# Side-chain swaps in an antibody Fv against a DUF3597 protein

The target is a DUF3597 domain-containing protein from Pseudomonadota. The site considered here comprises a helical face and the loops around it, and the binder is an antibody Fv.

Target sequence: MGIFSSIVGAIFGHSSPAATAAVSGETAAPAPSAPTVDVAAILDKAAAAKKEKLAWKTSIVDLMKVLDLDSGLAARKELAKELKYTGDTNDSATMNIWLHKQIMQKLAANGGKLPPDIKT

Starting design: VH: EVQLVQSGAEVKKPGESLKISCKGSGYSDAFDDFGWVRQMPGKGLEWMGYIYPFYIYKRYSEKFKVQVTISADKSISTAYLQWSSLKASDTAMYYCARSNLEMDGADPYGVWGQGTLVTVSS VL: DIVMTQTPLSLSVTPGQPASISCRSSQSLSNGGGNRLLHWYLQKPGQSPQLLIYEVSNRASGVPDRFSGSGSGTDFTLKISRVEAEDVGVYYCMQHLGGLYTFGQGTKVEIK

Co-folded model of the target and the binder:
Amino acid sequence: MGIFSSIVGAIFGHSSPAATAAVSGETAAPAPSAPTVDVAAILDKAAAAKKEKLAWKTSIVDLMKVLDLDSGLAARKELAKELKYTGDTNDSATMNIWLHKQIMQKLAANGGKLPPDIKT
Amino acid sequence: EVQLVQSGAEVKKPGESLKISCKGSGYSDAFDDFGWVRQMPGKGLEWMGYIYPFYIYKRYSEKFKVQVTISADKSISTAYLQWSSLKASDTAMYYCARSNLEMDGADPYGVWGQGTLVTVSS
Amino acid sequence: DIVMTQTPLSLSVTPGQPASISCRSSQSLSNGGGNRLLHWYLQKPGQSPQLLIYEVSNRASGVPDRFSGSGSGTDFTLKISRVEAEDVGVYYCMQHLGGLYTFGQGTKVEIK
Repeated sequence: MGIFSSIVGAIFGHSSPAATAAVSGETAAPAPSAPTVDVAAILDKAAAAKKEKLAWKTSIVDLMKVLDLDSGLAARKELAKELKYTGDTNDSATMNIWLHKQIMQKLAANGGKLPPDIKT
Repeated sequence: EVQLVQSGAEVKKPGESLKISCKGSGYSDAFDDFGWVRQMPGKGLEWMGYIYPFYIYKRYSEKFKVQVTISADKSISTAYLQWSSLKASDTAMYYCARSNLEMDGADPYGVWGQGTLVTVSS
Repeated sequence: DIVMTQTPLSLSVTPGQPASISCRSSQSLSNGGGNRLLHWYLQKPGQSPQLLIYEVSNRASGVPDRFSGSGSGTDFTLKISRVEAEDVGVYYCMQHLGGLYTFGQGTKVEIK
């Protein structure tokens, strides 16, 4: 299971490879299907359950932590490869910004309702 | 269309402070970046730094990191370039530019402001 | 710092003839995603720079097909198949490996 699939599964209530594959454009099984999923509410609730303050709205590392995923540099480089990042993976700050933007845009494109201060 | 509109030309004396601005308009998303580029009279382009206002992240060229301050106000889609004490050698055209963050991760400066001419002389 | 060296620094071209501008980096611009960290700009007289070619070989919107880019590693080339009067200006390459941006010195193109 890829890292992007794990992110999608955790947010849409699914961690199965089949649901993740359907959202990612792989059509092996049904995706989580809601016309609107309140991503902000889900992530805020998950963040509230954590002992540290996690800024998932602006940080890919914190987003992955909120979802109980490995947020280390190697994991983020692998996520970058999954999403076909063509920038420099050794510029980790720019890579992280791109990853966060990509994830937010893909969630919005697939029925996810984002916070109003995030526009795509 | 996305446009970058810069503040007007400035004539200053050495030792004075200055803050020039670059406002994004048209289509703009929360993730916009702003870069600053200097062009001294008759010279080429020199990258000074950039800012991602939404992410509260900025980076400077090593040459410029102690000479200027880059800042932004994301609520009005505006970036700033600031000097605390101008020198005659700061006389130049200053451009702002932004990348079009695309899904493929390329970050070329595809949109440029009209430039702000700064003249520092006694 | 990565140094970008352009040759020639000045070019005088008969209208309708080809032009070629070389850009060499002091280190390889490869990063696992290929050579997508090199871009070309044109600054026409009295104007702001404008993006001409992005990611080595892709023409920006509205750029005529007489412009082409190629190269990899440390060596990159911009070609104009037939120079026109509107192509006058200074051409710059730019790289941003490691998130640090560097322009070449510029190549001034003039019409004979």

All structures and binding effects described here are computed rather than measured. Residues are numbered sequentially along each chain. Each mutant is made from, and compared with, the best design so far, called the baseline.

## Swaps at heavy-chain Phe31, Tyr55 and Arg59 and light-chain Leu37

This mutant has leucine in place of heavy-chain Phe31, tryptophan in place of heavy-chain Tyr55, tyrosine in place of heavy-chain Arg59 and phenylalanine in place of light-chain Leu37. With these swaps, the baseline remains by far the better predicted binder.

In the baseline heavy chain, Phe31 rests against target Lys101, Met104 and Ile118, Tyr55 hydrogen-bonds to target His100, and Arg59 forms a salt bridge with target Asp91. Light-chain Leu37 lies against target Gly87. The mutant cannot be placed reliably. Lost charge pairing and altered fit are plausible causes, but no single swap can be blamed.

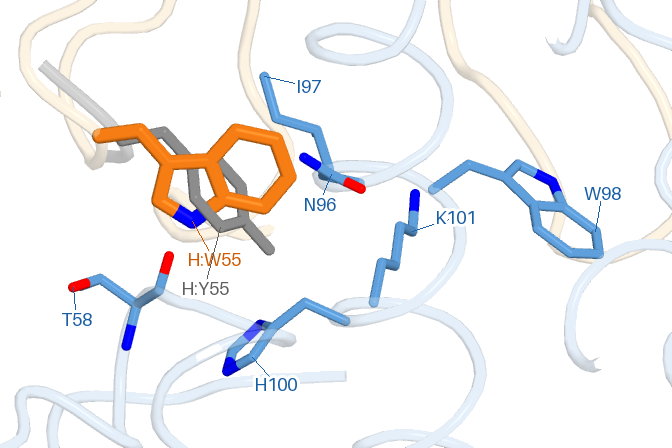
Tryptophan (orange) in place of heavy-chain Tyr55 (gray), overlaid on the baseline pose near target Thr58, Ile97 and His100 (blue). Dashes in these pictures mark polar contacts in a single prediction; the text follows the consensus of the predictions, so the two can differ.

## Aspartate in place of heavy-chain Phe54

Aspartate in place of heavy-chain Phe54 pushes predicted binding sharply downward. The original ring packs against target Thr58 and Ile118, whereas the mutant has no dependable bound structure. A short, charged side chain probably cannot cover this largely nonpolar patch, and is costly to remove from water.

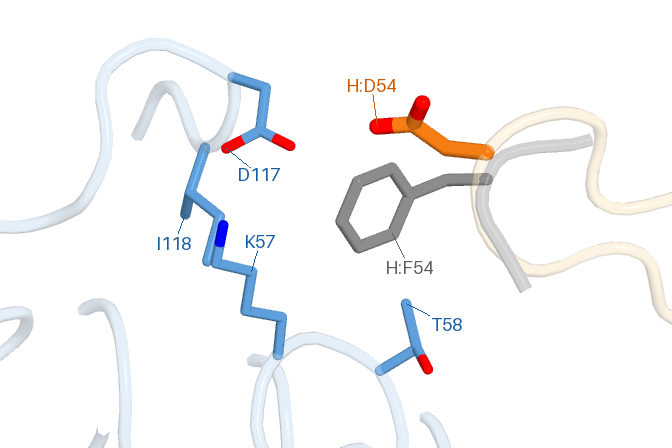
Aspartate in place of heavy-chain Phe54, overlaid on the baseline pose near target Thr58, Asp117 and Ile118.

## Swaps at heavy-chain Tyr50, Phe54 and Asp104 and light-chain Asn31

The heavy chain takes proline in place of Tyr50, arginine in place of Phe54 and isoleucine in place of Asp104, and the light chain takes proline in place of Asn31. The combination is expected to weaken binding greatly.

Beforehand, heavy-chain Tyr50 hydrogen-bonds to target Thr94 and light-chain Asn31 to the backbone of target Gly87, while heavy-chain Asp104 only grazes the site. Proline can reproduce neither bond, and arginine again brings charge to the patch around target Ile118. Any of these could contribute, since the mutant yields no trustworthy complex to inspect.

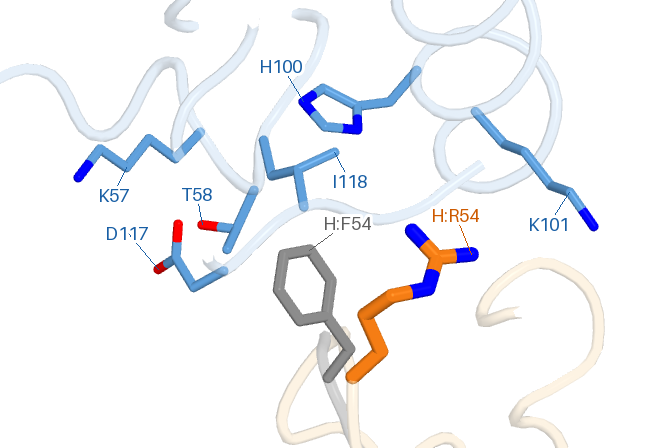
Arginine in place of heavy-chain Phe54, overlaid on the baseline pose near target Lys57, Thr58 and Ile118.

## Aspartate in place of heavy-chain Met103

Against the baseline, aspartate in place of heavy-chain Met103 likely ties on predicted binding. The methionine has no stable contact, and the aspartate merely brushes target Trp98 and Gln102. Neighbouring heavy-chain Asp104 gains packing and a hydrogen bond with target Thr86, but no clear advantage follows and the swap is not kept.

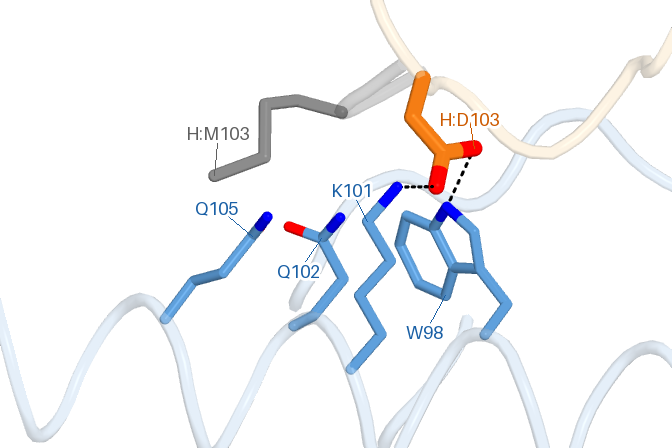
Aspartate in place of heavy-chain Met103, with target Trp98, Lys101 and Gln102.

## Glycine in place of heavy-chain Phe31

If glycine stands in place of heavy-chain Phe31, the baseline is predicted to be the better binder. The swap deletes the ring that meets target Lys101, Met104 and Ile118, and the mutant's placement becomes uncertain. Lost nonpolar packing is the likeliest explanation, although glycine may also loosen the loop.

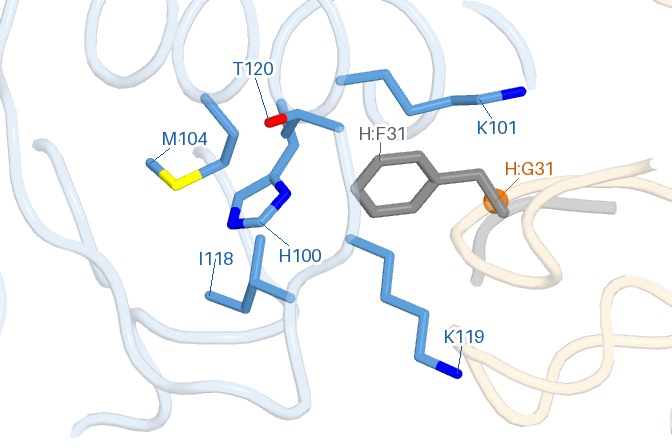
Glycine in place of heavy-chain Phe31, with target Lys101, Met104 and Ile118.

## Swaps at heavy-chain Ile56, Glu102 and Met103 and light-chain Arg36

The heavy chain receives serine in place of Ile56 and aspartate in place of both Glu102 and Met103, alongside lysine in place of light-chain Arg36. Together these push predicted binding upward, and the mutant becomes the baseline.

None of the three heavy-chain positions contacts the target steadily, before or after. The lysine lies against target Thr86 as the arginine does, and light-chain Leu97 loses its packing with target Asp88. The contacts do not explain the gain, which belongs to the set as a whole.

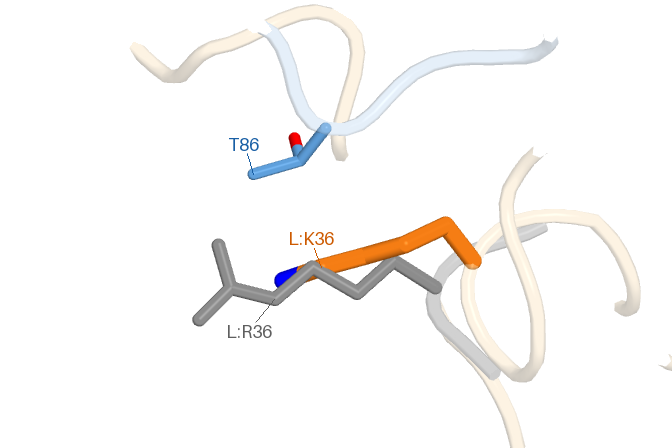
Lysine in place of light-chain Arg36, with target Thr86.

## Tryptophan in place of heavy-chain Tyr57

Tryptophan in place of heavy-chain Tyr57 is expected to weaken binding severely. The tyrosine sits against target Ala93 and Ile97 on the helical face, and no reliable arrangement emerges for the mutant. Aromatic character alone appears insufficient: the larger indole may not fit where the single ring does.

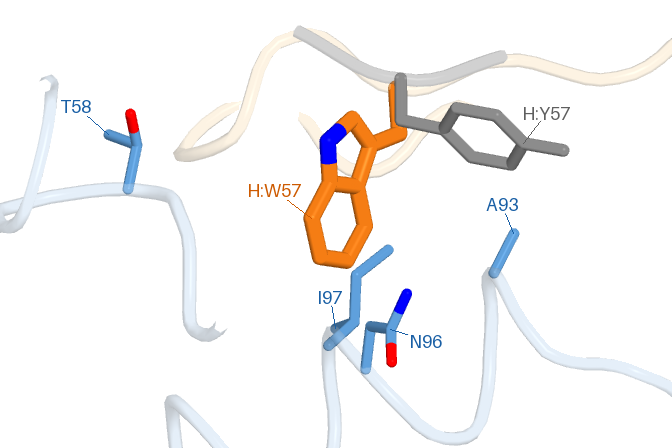
Tryptophan in place of heavy-chain Tyr57, overlaid on the baseline pose near target Ala93, Asn96 and Ile97.

## Serine in place of light-chain Gly33

Against the baseline, serine in place of light-chain Gly33 likely wins on computed binding, and it is carried forward. The glycine skims target Thr86, Gly87 and Asp88, and the serine touches target Gly87 and Thr89 just as lightly.

Elsewhere, heavy-chain Ala30 gains a backbone-to-backbone hydrogen bond with target Lys119, and light-chain Asn31 gains a hydrogen bond to target Asp88. Heavy-chain Asp32 loses a salt bridge with target Lys101. The benefit may therefore be indirect, through a shift in how the Fv sits.

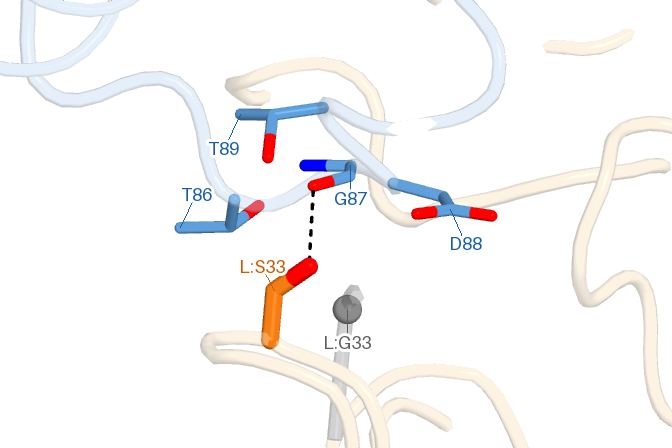
Serine in place of light-chain Gly33, with target Gly87, Asp88 and Thr89.

## Swaps at heavy-chain Asp29, Phe31 and Arg59 and light-chain Asn31

Here the heavy chain has arginine in place of Asp29, tyrosine in place of Phe31 and asparagine in place of Arg59, with arginine in place of light-chain Asn31. If these swaps are made, the baseline is modelled as much the stronger binder.

The mutant, which has no well-defined pose, gives up the heavy-chain partners of salt bridges to target Lys101 and Asp91, reversing the charge near the lysine. It also adds a hydroxyl to the ring beside target Met104 and replaces the amide bonded to target Asp88. Poorer charge matching is a reasonable inference, though the effects cannot be separated.

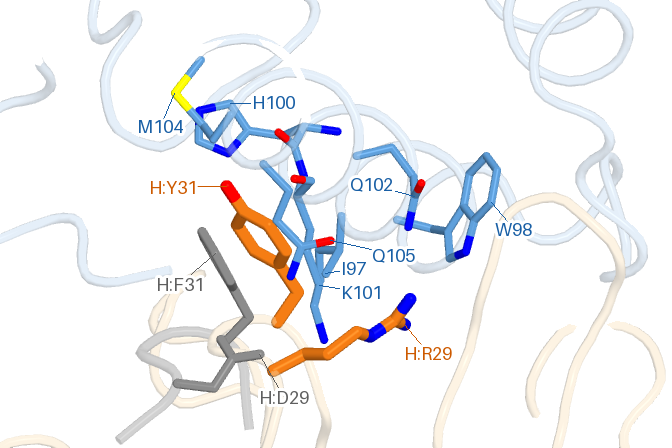
Tyrosine in place of heavy-chain Phe31 and arginine in place of heavy-chain Asp29, overlaid on the baseline pose near target Lys101, Met104 and Gln105.

## Serine in place of light-chain Asn31

Serine in place of light-chain Asn31 moves predicted binding downward. The asparagine hydrogen-bonds to target Asp88, whereas serine, perhaps too short, only grazes target Asp88 and Asn90. Heavy-chain Ala30 also loses its backbone bond and packing with target Lys119. The salt bridge from heavy-chain Asp32 to target Lys101 returns but apparently does not compensate.

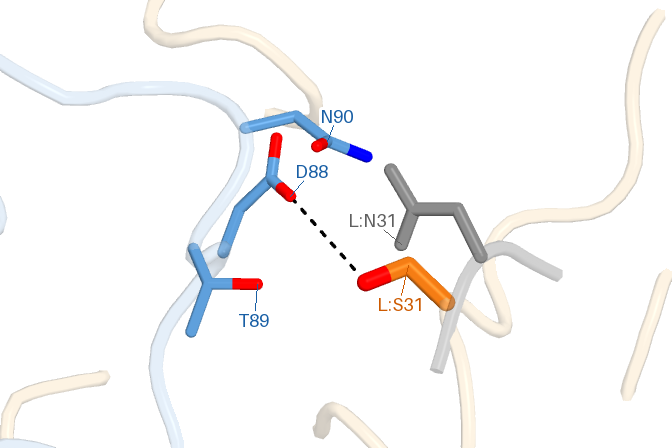
Serine in place of light-chain Asn31, with target Asp88, Thr89 and Asn90.

## Swaps at heavy-chain Asp29, Leu101 and Asp102 and light-chain Asn31

Serine in place of light-chain Asn31 now accompanies three heavy-chain swaps: serine in place of Asp29, aspartate in place of Leu101 and glutamate in place of Asp102. The set is expected to leave binding about as it is, and is not adopted.

Heavy-chain positions 29 and 102 lose their salt bridges to target Lys101, but the new Asp101 forms one where leucine makes only glancing contact. The light-chain serine again misses the hydrogen bond to target Asp88. Because that swap is unfavourable alone, the heavy-chain changes seem collectively to offset it.

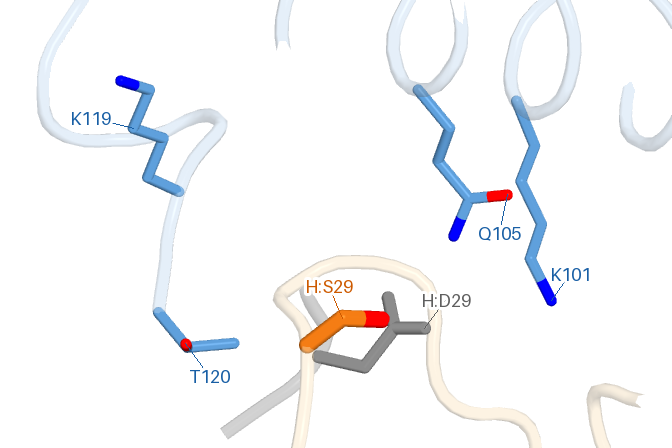
Serine in place of heavy-chain Asp29, with target Lys101, Gln105 and Thr120.

## Serine in place of heavy-chain Ala30

Serine in place of heavy-chain Ala30 likely beats the baseline on predicted binding, and is retained. Like alanine, it packs against target Lys119 and bonds to it backbone to backbone. Its hydroxyl adds a hydrogen bond to the backbone of that lysine, which plausibly secures an existing contact with little extra bulk.

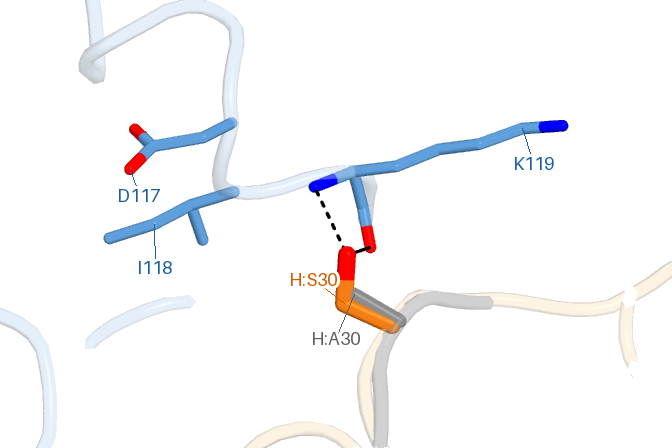
Serine in place of heavy-chain Ala30, with target Asp117, Ile118 and Lys119.

## Glycine in place of light-chain Ser33

With glycine back in place of light-chain Ser33, the mutant roughly matches the baseline in predicted binding, so serine stays. Neither residue now holds a persistent contact with the target. The earlier advantage of serine seems to depend on the surrounding design.

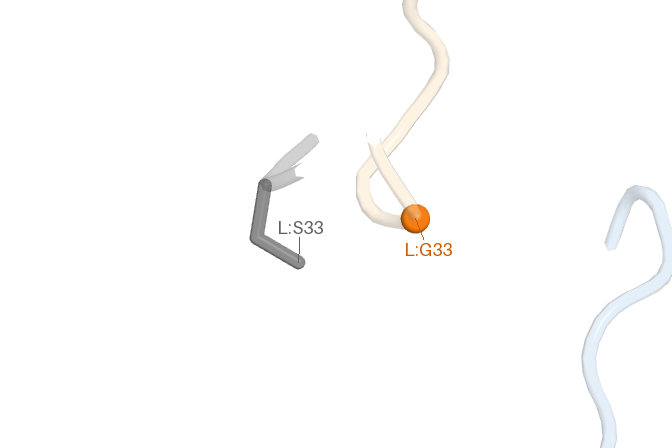
Glycine in place of light-chain Ser33, with the old binder overlaid on the new pose and no target residue close enough to draw.

## Tyrosine in place of light-chain Leu97

Tyrosine in place of light-chain Leu97 moves predicted binding in neither direction appreciably, and is not kept. The leucine only brushes target Asp88, while tyrosine hydrogen-bonds to target Asn90. Heavy-chain Leu101 also gains packing with target Trp98 and a hydrogen bond from its backbone to target Lys101. Added contacts thus need not improve predicted binding.

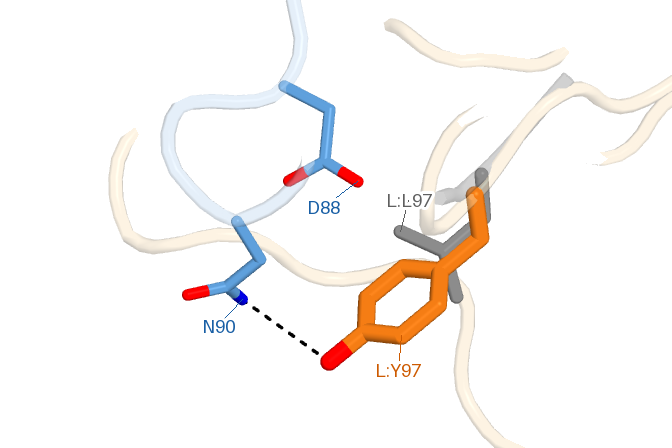
Tyrosine in place of light-chain Leu97, with target Asp88 and Asn90.

## The resulting design and the preferences of the site

The best design is the baseline established by serine in place of heavy-chain Ala30. It also carries heavy-chain Ser56, Asp102 and Asp103 and light-chain Ser33 and Lys36. It is predicted to bind far better than the start, and its interface is modelled with confidence.

Final design: VH: EVQLVQSGAEVKKPGESLKISCKGSGYSDSFDDFGWVRQMPGKGLEWMGYIYPFYSYKRYSEKFKVQVTISADKSISTAYLQWSSLKASDTAMYYCARSNLDDDGADPYGVWGQGTLVTVSS VL: DIVMTQTPLSLSVTPGQPASISCRSSQSLSNGSGNKLLHWYLQKPGQSPQLLIYEVSNRASGVPDRFSGSGSGTDFTLKISRVEAEDVGVYYCMQHLGGLYTFGQGTKVEIK

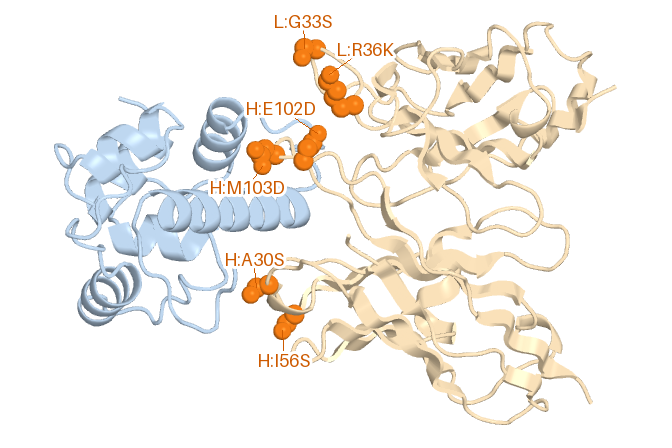
The final complex, with the target pale blue, the binder pale orange and side chains that differ from the start as orange spheres.

The predictions favour an aromatic heavy-chain core. Phe31 covers target Lys101, Met104 and Thr120, Phe54 covers target Thr58 and Ile118, and Tyr52, Tyr55 and Tyr57 gather around target Ile97. Heavy-chain Tyr50 and Tyr55 supply hydrogen bonds to target Thr94 and His100, respectively.

Around this core, the favoured design offers polar partners. Heavy-chain Ser30 presents a small hydroxyl to the backbone of target Lys119, and heavy-chain Arg59 a positive charge to target Asp91, although the arginine is never varied alone. Heavy-chain Asp104 and light-chain Glu55 hydrogen-bond to target Thr86, while the backbones of light-chain Gly98 and Gly99 engage target Asp88 and Asp91. Asparagine is preferred to serine at light-chain position 31, even though its bond is not among the final contacts.

In the heavy chain, the predictions argue against removing the ring at position 31, placing charge at position 54 or enlarging Tyr57 to tryptophan. They favour leaving that core intact and making modest polar changes at its edge.